# Mutations in a nanobody modelled against an enterobacterial lipoprotein

The target was a lipoprotein from Enterobacteriaceae, possibly a single domain of it.

Target sequence: MSKLPFFIFLLFLTGCPGKGREGEASGIRQSIYIDRNYVCFTVDKKRILSRFILSTNGKHYKELLKGDFLHLSYPGTCFTVNLDRGIVYGTSYTIDNNNYYYTFIIDHEGNVVDLGEK

Its site comprised strands and adjoining loops bearing both hydrophobic and charged side chains. The binder was a 124-residue nanobody, numbered sequentially rather than by an antibody scheme.

Starting design: QVKLEESGGGSVQTGGSLRLTCAASGRTASINQMGWFRQAPGKEREFVSGISWDGRSTGYADSVKGRFTISRDNAKNTVDLQMNSLKPEDTAIYYCAASGVYIDGLYFGQILYWGQGTQVTVSS

Backbone model:
């Protein structure tokens, strides 16, 4: 058996460990309204949408909706967007300083199927 | 808190060219797409061209496809509209617009900021 050299490996860590993944720790899973080519992040007139991204979830990442530093209330929280069948979509959004996420697919019959985050 | 300033408007004969520039200043981190709209006398303001803030997606109204080219300069926070083969029907006030919302296909669902407009006049 070969001799193993003693090696003290100093690994510096940037940032402190936190609960869950950093940057994702505050997300709550919540569905959005989806009707064919129309999506709403909220339909509650009292809630304020400040950030969102809707994208494909996979190898060919493509952003379809993106907004940052916003102050939107319903109906301004709704967008027309072309969603293809058989493509997995993910969304991340912020309402009233709370972060949310949702993952879905549109099946071949045009139904929205909640995929859940697992 | 975003200010948009247009430049490059003017008068030109049919078949001529003009280049419009829109400079964005202030809190530009909130911008996700920019574009050009125009309003001819007696008509409603209409979309001309758009570009995503990262410069990777562009879009054009059918009436200007092949004649107009939109581009973005990363270093200058500017968006340009090169207008070639100009026609009298292109005569309008041209407005720069910026949105905090990017929509695939460059639809402008919500316009947060407008420039003051620059006149383009194309004579016969």
């Amino acid at each position: 058996m070969s001799k193993l050299p003693f090696f003290i490996f100093l690994l510096f860590l940037t940032g402190c460990p936190g609960k869950g993944r950093e940057g994702e720790a505050s997300g709550i899973r919540q569905s959005i309204y989806i009707d064919r080519n129309y999506v709403c992040f909220t339909v509650d007139k009292k809630r304020i949408l400040s950030r969102f991204i809707l994208s494909t979830n996979g190898k060919h990442y493509k952003e379809l909706l993106k907004g940052d530093f916003l102050h939107l209330s319903y109906p301004g929280t709704c967008f027309t967007v072309n969603l293809d069948r058989g493509i997995v979509y993910g969304t991340s959004y912020t309402i009233d300083n709370n972060n949310y996420y949702y993952t879905f697919i549109i099946d071949h019959e045009g139904n929205v199927v909640d995929l859940g985050e697992k | 808190q975003v200010k948009l300033e247009e430049s490059g408007g003017g008068s030109v004969q049919t078949g001529g060219s003009l280049r419009l520039t829109c400079a964005a200043s202030g809190r530009t981190a909130s911008i996700n797409q920019m574009g050009w709209f125009r309003q001819a006398p007696g008509k409603e303001r209409e979309f001309v061209s758009g570009i995503s803030w990262d410069g990777r997606s562009t879009g054009y109204a059918d009436s200007v496809k092949g004649r107009f080219t939109i581009s973005r300069d990363n270093a200058k926070n500017t968006v340009d509209l090169q207008m070639n083969s100009l026609k009298p029907e292109d005569t309008a006030i041209y407005y720069c617009a910026a949105s905090g919302v990017y929509i695939d296909g460059l639809y402008f669902g919500q316009i947060l900021y407008w420039g003051q407009g620059t006149q383009v006049t194309v004579s016969s």

Mutated positions were always the binder's, in CDR1 (27–32) or CDR3 (100–111), and their contact partners were the target's. Each step modified the template, the best design so far. All structures and changes in binding were predicted, and none was measured.

## 1. Positions 32, 103 and 104

This step put glutamine in place of Asn32, methionine in place of Ile103 and glutamate in place of Asp104. Asn32 had touched target Lys66 and hydrogen-bonded to Asp68, Ile103 had rested on Leu65, and Asp104 had formed a salt bridge with Lys62 and a backbone hydrogen bond with Leu64.

The predicted interface was more stable, and this variant became the template. Gln32 lost the Asp68 bond but reached Gly67, and Met103 still met Leu65. Glu104 kept both interactions and also lay along Lys62, while binder Tyr102 exchanged Leu64 for Glu63. Longer side chains may have fitted better, although no mutation was isolated.

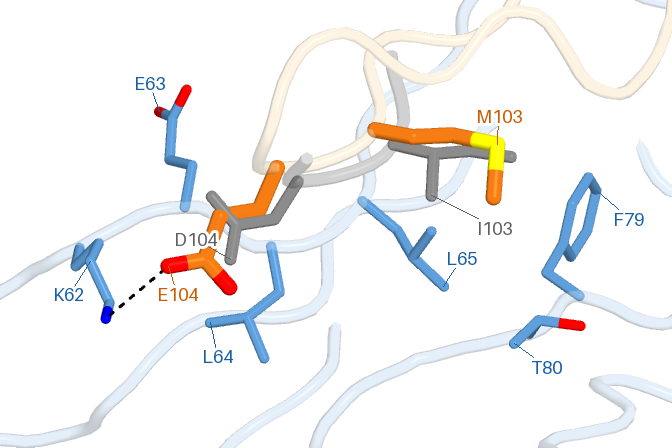
Positions 103 and 104, with old Ile and Asp gray, new Met and Glu orange, and target residues including Lys62, Leu64 and Leu65 blue. Throughout, dashed lines are the polar contacts of just the one model drawn; the text counts only contacts that most of the models share.

## 2. Positions 100, 101 and 102

The variant carried proline in place of Gly100, tyrosine in place of Val101 and isoleucine in place of Tyr102. Gly100 had grazed target Lys66, Gly67 and Leu70, and Val101 had rested on Phe52 and Phe79. Tyr102 had touched Glu63 and paired with the Lys66 backbone.

The computed outcome was a strongly destabilized complex, with no reliable binding arrangement. These adjacent changes may have distorted CDR3 where it ran alongside the target strand.

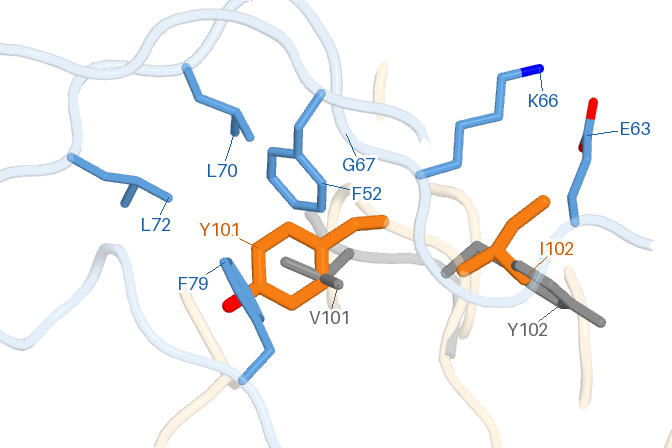
Tyrosine in place of Val101 and isoleucine in place of Tyr102, with target Phe52, Lys66 and Phe79.

## 3. Positions 32, 100 and 110

The mutations were proline in place of Gln32, arginine in place of Gly100 and tryptophan in place of Gln110. The template residues had met target Lys66 and Gly67, the surface around Leu70, and Phe79, respectively.

The variant was dropped, with far weaker predicted binding. It could not be placed confidently, so crowding by the larger side chains remained conjecture.

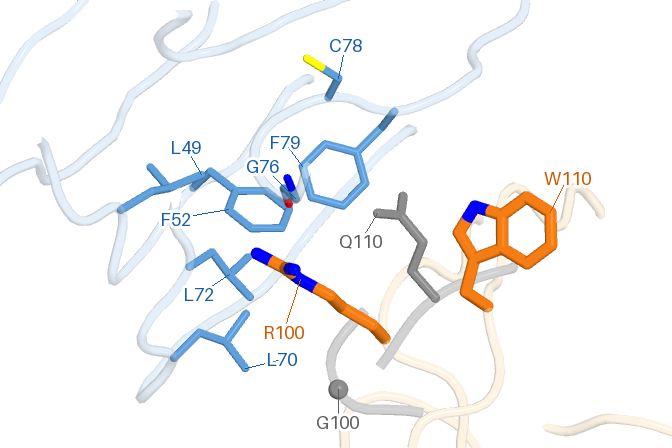
Arginine in place of Gly100 and tryptophan in place of Gln110, laid onto the template's pose, with target Leu70, Leu72 and Phe79.

## 4. Positions 101 and 111

This step introduced glycine in place of Val101, which had contacted target Phe52 and Phe79, and leucine in place of Ile111, which had contacted Leu72.

The modelled interface was much less stable, and no dependable orientation emerged. Glycine has no side chain to cover the phenylalanines, a possible cause.

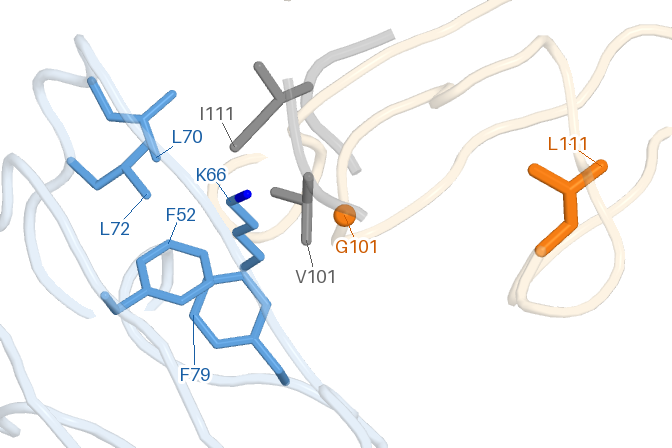
Glycine in place of Val101 and leucine in place of Ile111, with target Phe52, Leu72 and Phe79.

## 5. Positions 102 and 103

The variant had tryptophan in place of Tyr102 and valine in place of Met103. The old residues had lain against target Glu63 and Lys66, and against Leu65, respectively.

The predicted outcome was marked destabilization. Trp102 kept its hold on Lys66 but lost Glu63, and the short Val103 only brushed Leu65. Poorer packing along the strand was a likely reason.

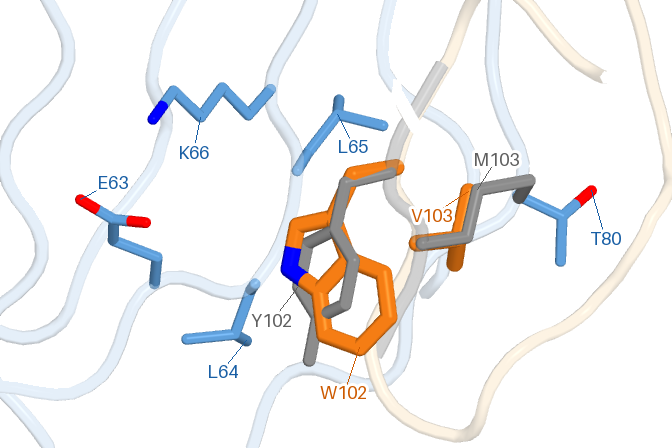
Tryptophan in place of Tyr102 and valine in place of Met103, with target Glu63, Leu65 and Lys66.

## 6. Positions 100, 101 and 111

The mutations were phenylalanine in place of Gly100, aspartate in place of Val101 and leucine in place of Ile111. The old residues had bordered target Leu70, the two phenylalanines and Leu72, respectively.

This variant was discarded, as it was expected to bind far worse. Its placement was unresolved, but burying a carboxylate against aromatic rings is generally costly.

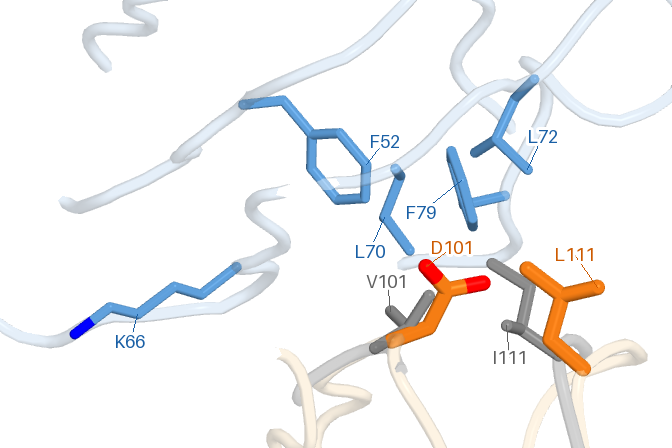
Aspartate in place of Val101 and leucine in place of Ile111, laid onto the template's pose, with target Phe52, Leu72 and Phe79.

## 7. Positions 29 and 32

This step put serine in place of Ala29, which had touched target Phe69, and proline in place of Gln32, which had touched Lys66 and Gly67.

The predicted interface was far less stable. Ser29 made no lasting contact and Pro32 only skimmed Lys66. Binder Tyr102 regained Leu64, but Gln110 and Ile111 lost Phe79 and Leu72, suggesting that changes in CDR1 also unsettled CDR3.

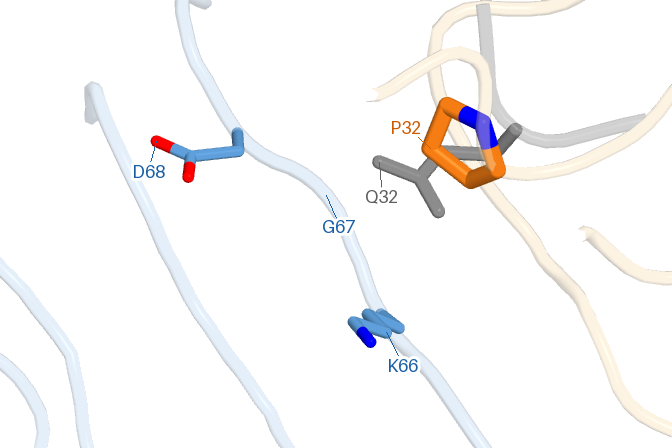
Proline in place of Gln32, with target Lys66, Gly67 and Asp68.

## 8. Positions 30, 100 and 101

The variant carried tyrosine in place of Ser30, serine in place of Gly100 and phenylalanine in place of Val101. Ser30 had rested on target Phe69, Gly100 near Leu70, and Val101 on Phe52 and Phe79.

The computed outcome was severe destabilization, without a credible docked structure. Each mutation added bulk, perhaps more than the site allowed.

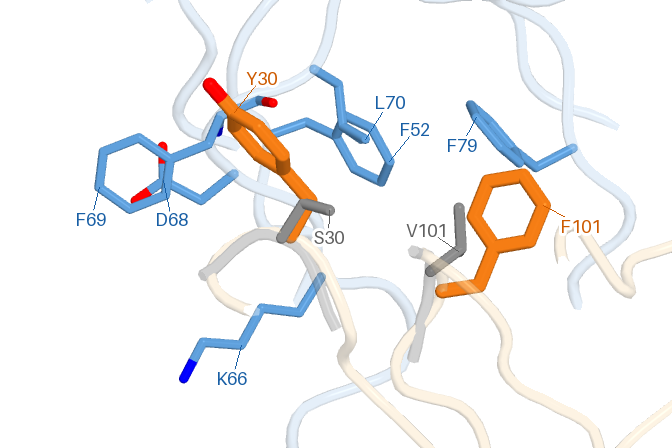
Tyrosine in place of Ser30 and phenylalanine in place of Val101, laid onto the template's pose, with target Phe52, Phe69 and Phe79.

## 9. Positions 29 and 104

The mutations were glycine in place of Ala29, beside target Phe69, and serine in place of Glu104, the salt-bridge partner of Lys62.

The variant was dropped for weaker predicted binding. Ser104 retained the Leu64 backbone bond but lost the salt bridge, and Gly29 hardly reached Phe69. Either loss could have contributed.

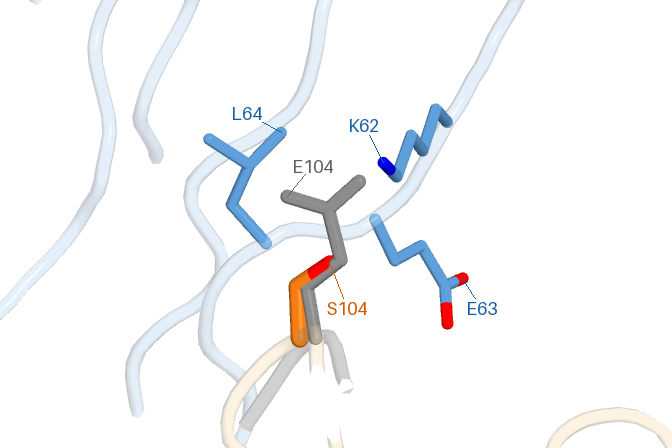
Serine in place of Glu104, with target Lys62, Glu63 and Leu64.

## 10. Positions 101 and 102

This step introduced isoleucine in place of Val101 and tryptophan in place of Tyr102. The old pair had contacted target Phe52, Phe79, Glu63 and Lys66.

The modelled interface was much less stable. Ile101 kept both phenylalanines, but Trp102 again lacked Glu63, and binder Ile111 lost Leu72. Tryptophan, shared with step 5, was a suspect, although these modest changes did not fully explain so large a decline.

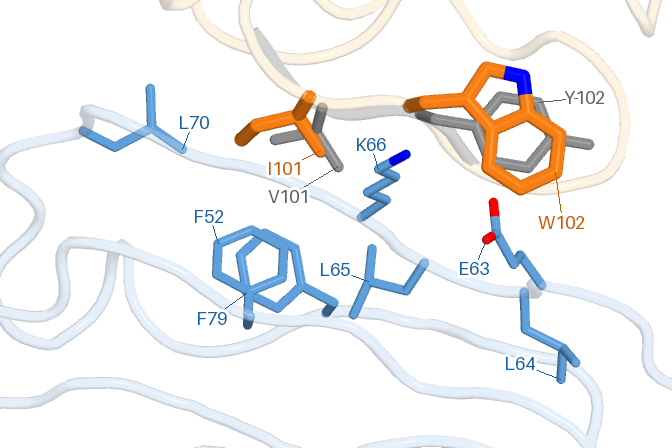
Isoleucine in place of Val101 and tryptophan in place of Tyr102, with target Phe52, Glu63, Lys66 and Phe79.

## 11. Positions 102 and 104

The variant had asparagine in place of Tyr102 and methionine in place of Glu104. The old residues had paired with the backbones of target Lys66 and Leu64, respectively.

The predicted outcome was a greatly destabilized complex of uncertain geometry. Removing both the aromatic ring and the charge opposite Lys62 may have left the strand pairing unsupported.

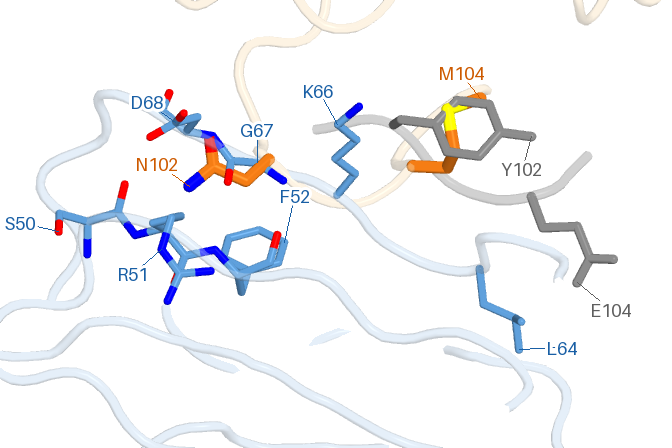
Asparagine in place of Tyr102 and methionine in place of Glu104, laid onto the template's pose, with target Leu64 and Lys66.

## 12. Positions 27, 32 and 103

The mutations were leucine in place of Arg27, glycine in place of Gln32 and leucine in place of Met103. Arg27 had lacked a consistent partner, Gln32 had met target Lys66 and Gly67, and Met103 had met Leu65.

This variant was set aside, with much poorer computed binding. No trustworthy structure was obtained, leaving the cause open.

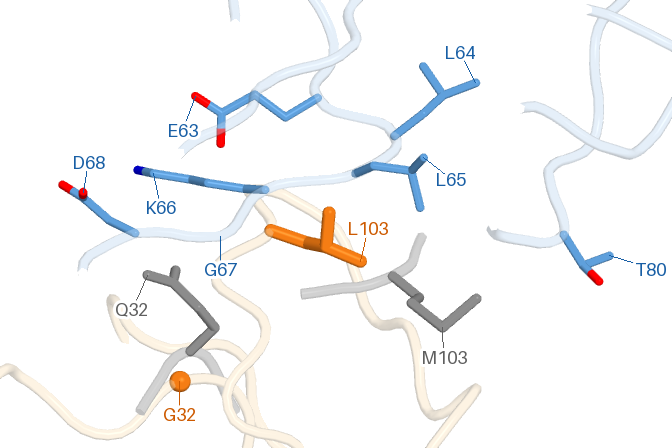
Glycine in place of Gln32 and leucine in place of Met103, laid onto the template's pose, with target Leu65, Lys66 and Gly67.

## 13. Positions 101, 103 and 110

This step put tyrosine in place of Val101, valine in place of Met103 and valine in place of Gln110. Together, the old residues had covered target Phe52, Leu65 and Phe79.

The predicted interface was far less stable, and the nanobody docked differently. Binder Tyr101 met target Ser26 and Tyr101 and hydrogen-bonded to Thr103. Val103 touched target Gly116, and Val110 lay on Ile53 and Gly90–Ser92. The move suggested that the original site no longer fitted.

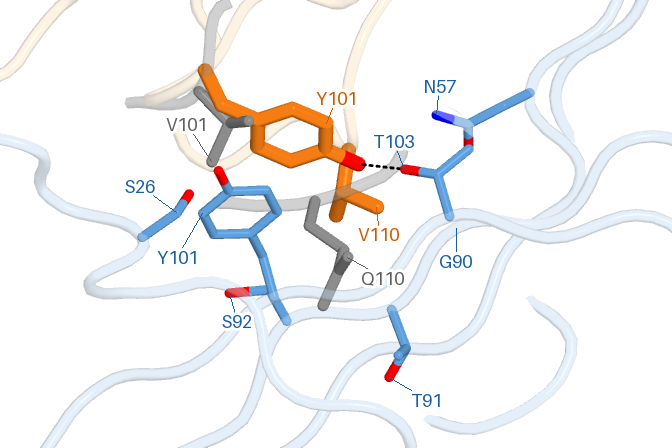
Tyrosine in place of Val101 and valine in place of Gln110, with the old binder laid onto the new pose beside target Ser26, Ser92, Tyr101 and Thr103.

## 14. Positions 101 and 111

The variant carried proline in place of Val101, which had faced target Phe52 and Phe79, and valine in place of Ile111, which had faced Leu72.

The computed outcome was strong destabilization, with no well-defined binding mode. Proline may have strained the backbone beside Tyr102, while the shorter valine offered less hydrophobic surface.

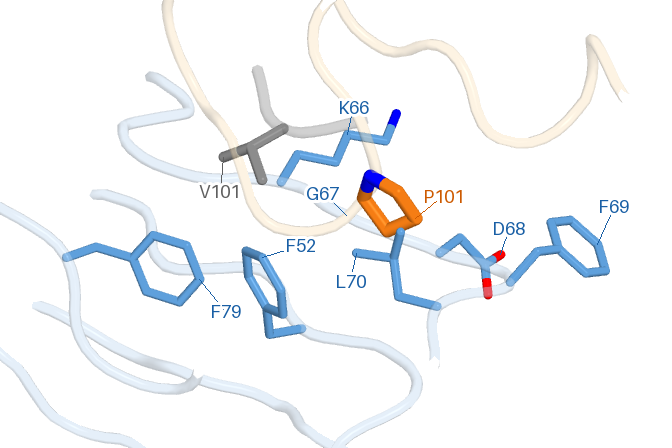
Proline in place of Val101, laid onto the template's pose, with target Phe52, Lys66 and Phe79.

## 15. Positions 27 and 111

The mutations were histidine in place of Arg27, which had made no persistent contact, and leucine in place of Ile111, which had touched target Leu72.

The variant was kept as the new template, with stronger predicted binding. His27 hydrogen-bonded to the target's Phe69 backbone, Leu111 spanned Leu70, Leu72 and Phe79, and binder Gln110 gained a bond to the Thr80 backbone. Leucine branches farther from the backbone than isoleucine and may have filled this patch better, although neither mutation was tested alone. Its presence here suggested that the accompanying mutations caused the losses in steps 4 and 6.

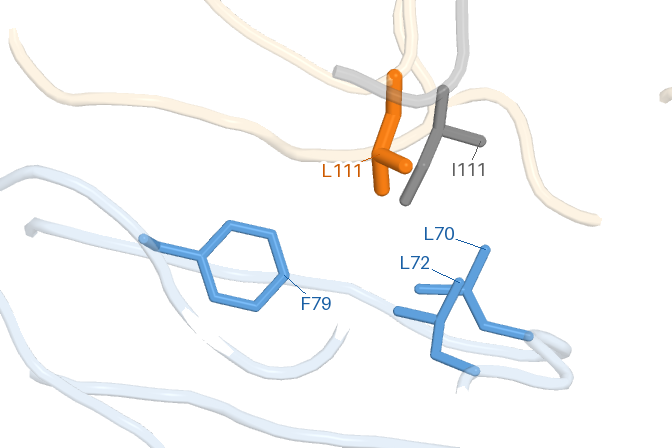
Leucine in place of Ile111, with target Leu70, Leu72 and Phe79.

## What the predictions favored

The best design combined the mutations of steps 1 and 15. It had a confidently modelled interface and far better predicted binding than the start.

Final design: QVKLEESGGGSVQTGGSLRLTCAASGHTASIQQMGWFRQAPGKEREFVSGISWDGRSTGYADSVKGRFTISRDNAKNTVDLQMNSLKPEDTAIYYCAASGVYMEGLYFGQLLYWGQGTQVTVSS

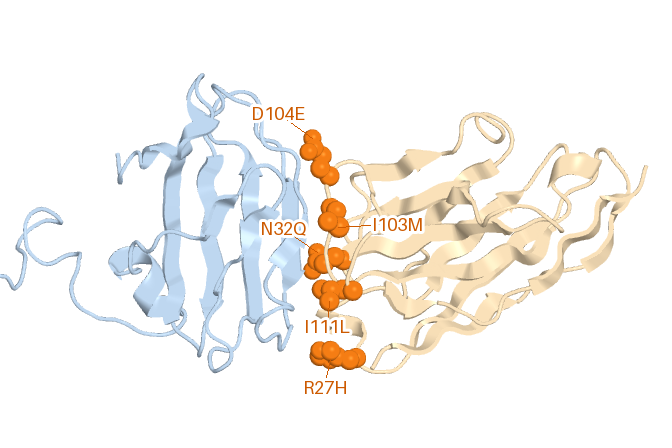
The final complex, with the target pale blue, the binder pale orange and side chains differing from the start as orange spheres.

The predictions favored a CDR3 paired with the backbone of target Leu64 and Lys66, presenting tyrosine at 102, a flexible hydrophobic methionine at 103 and an acidic side chain at 104 opposite Lys62. Aliphatic Val101 and Leu111 covered the target's Phe52, Leu70, Leu72 and Phe79, while polar Gln110 hydrogen-bonded to Cys78 and Thr80. In CDR1, His27 and the small Ala29 and Ser30 met target Phe69, and Gln32 met Lys66 and Gly67.

The predictions disfavored replacing binder Gly100, Val101 or Tyr102, removing the charge at 104, valine at 103, and proline or glycine at 32. Because mutations always came in groups, these preferences remained inferences.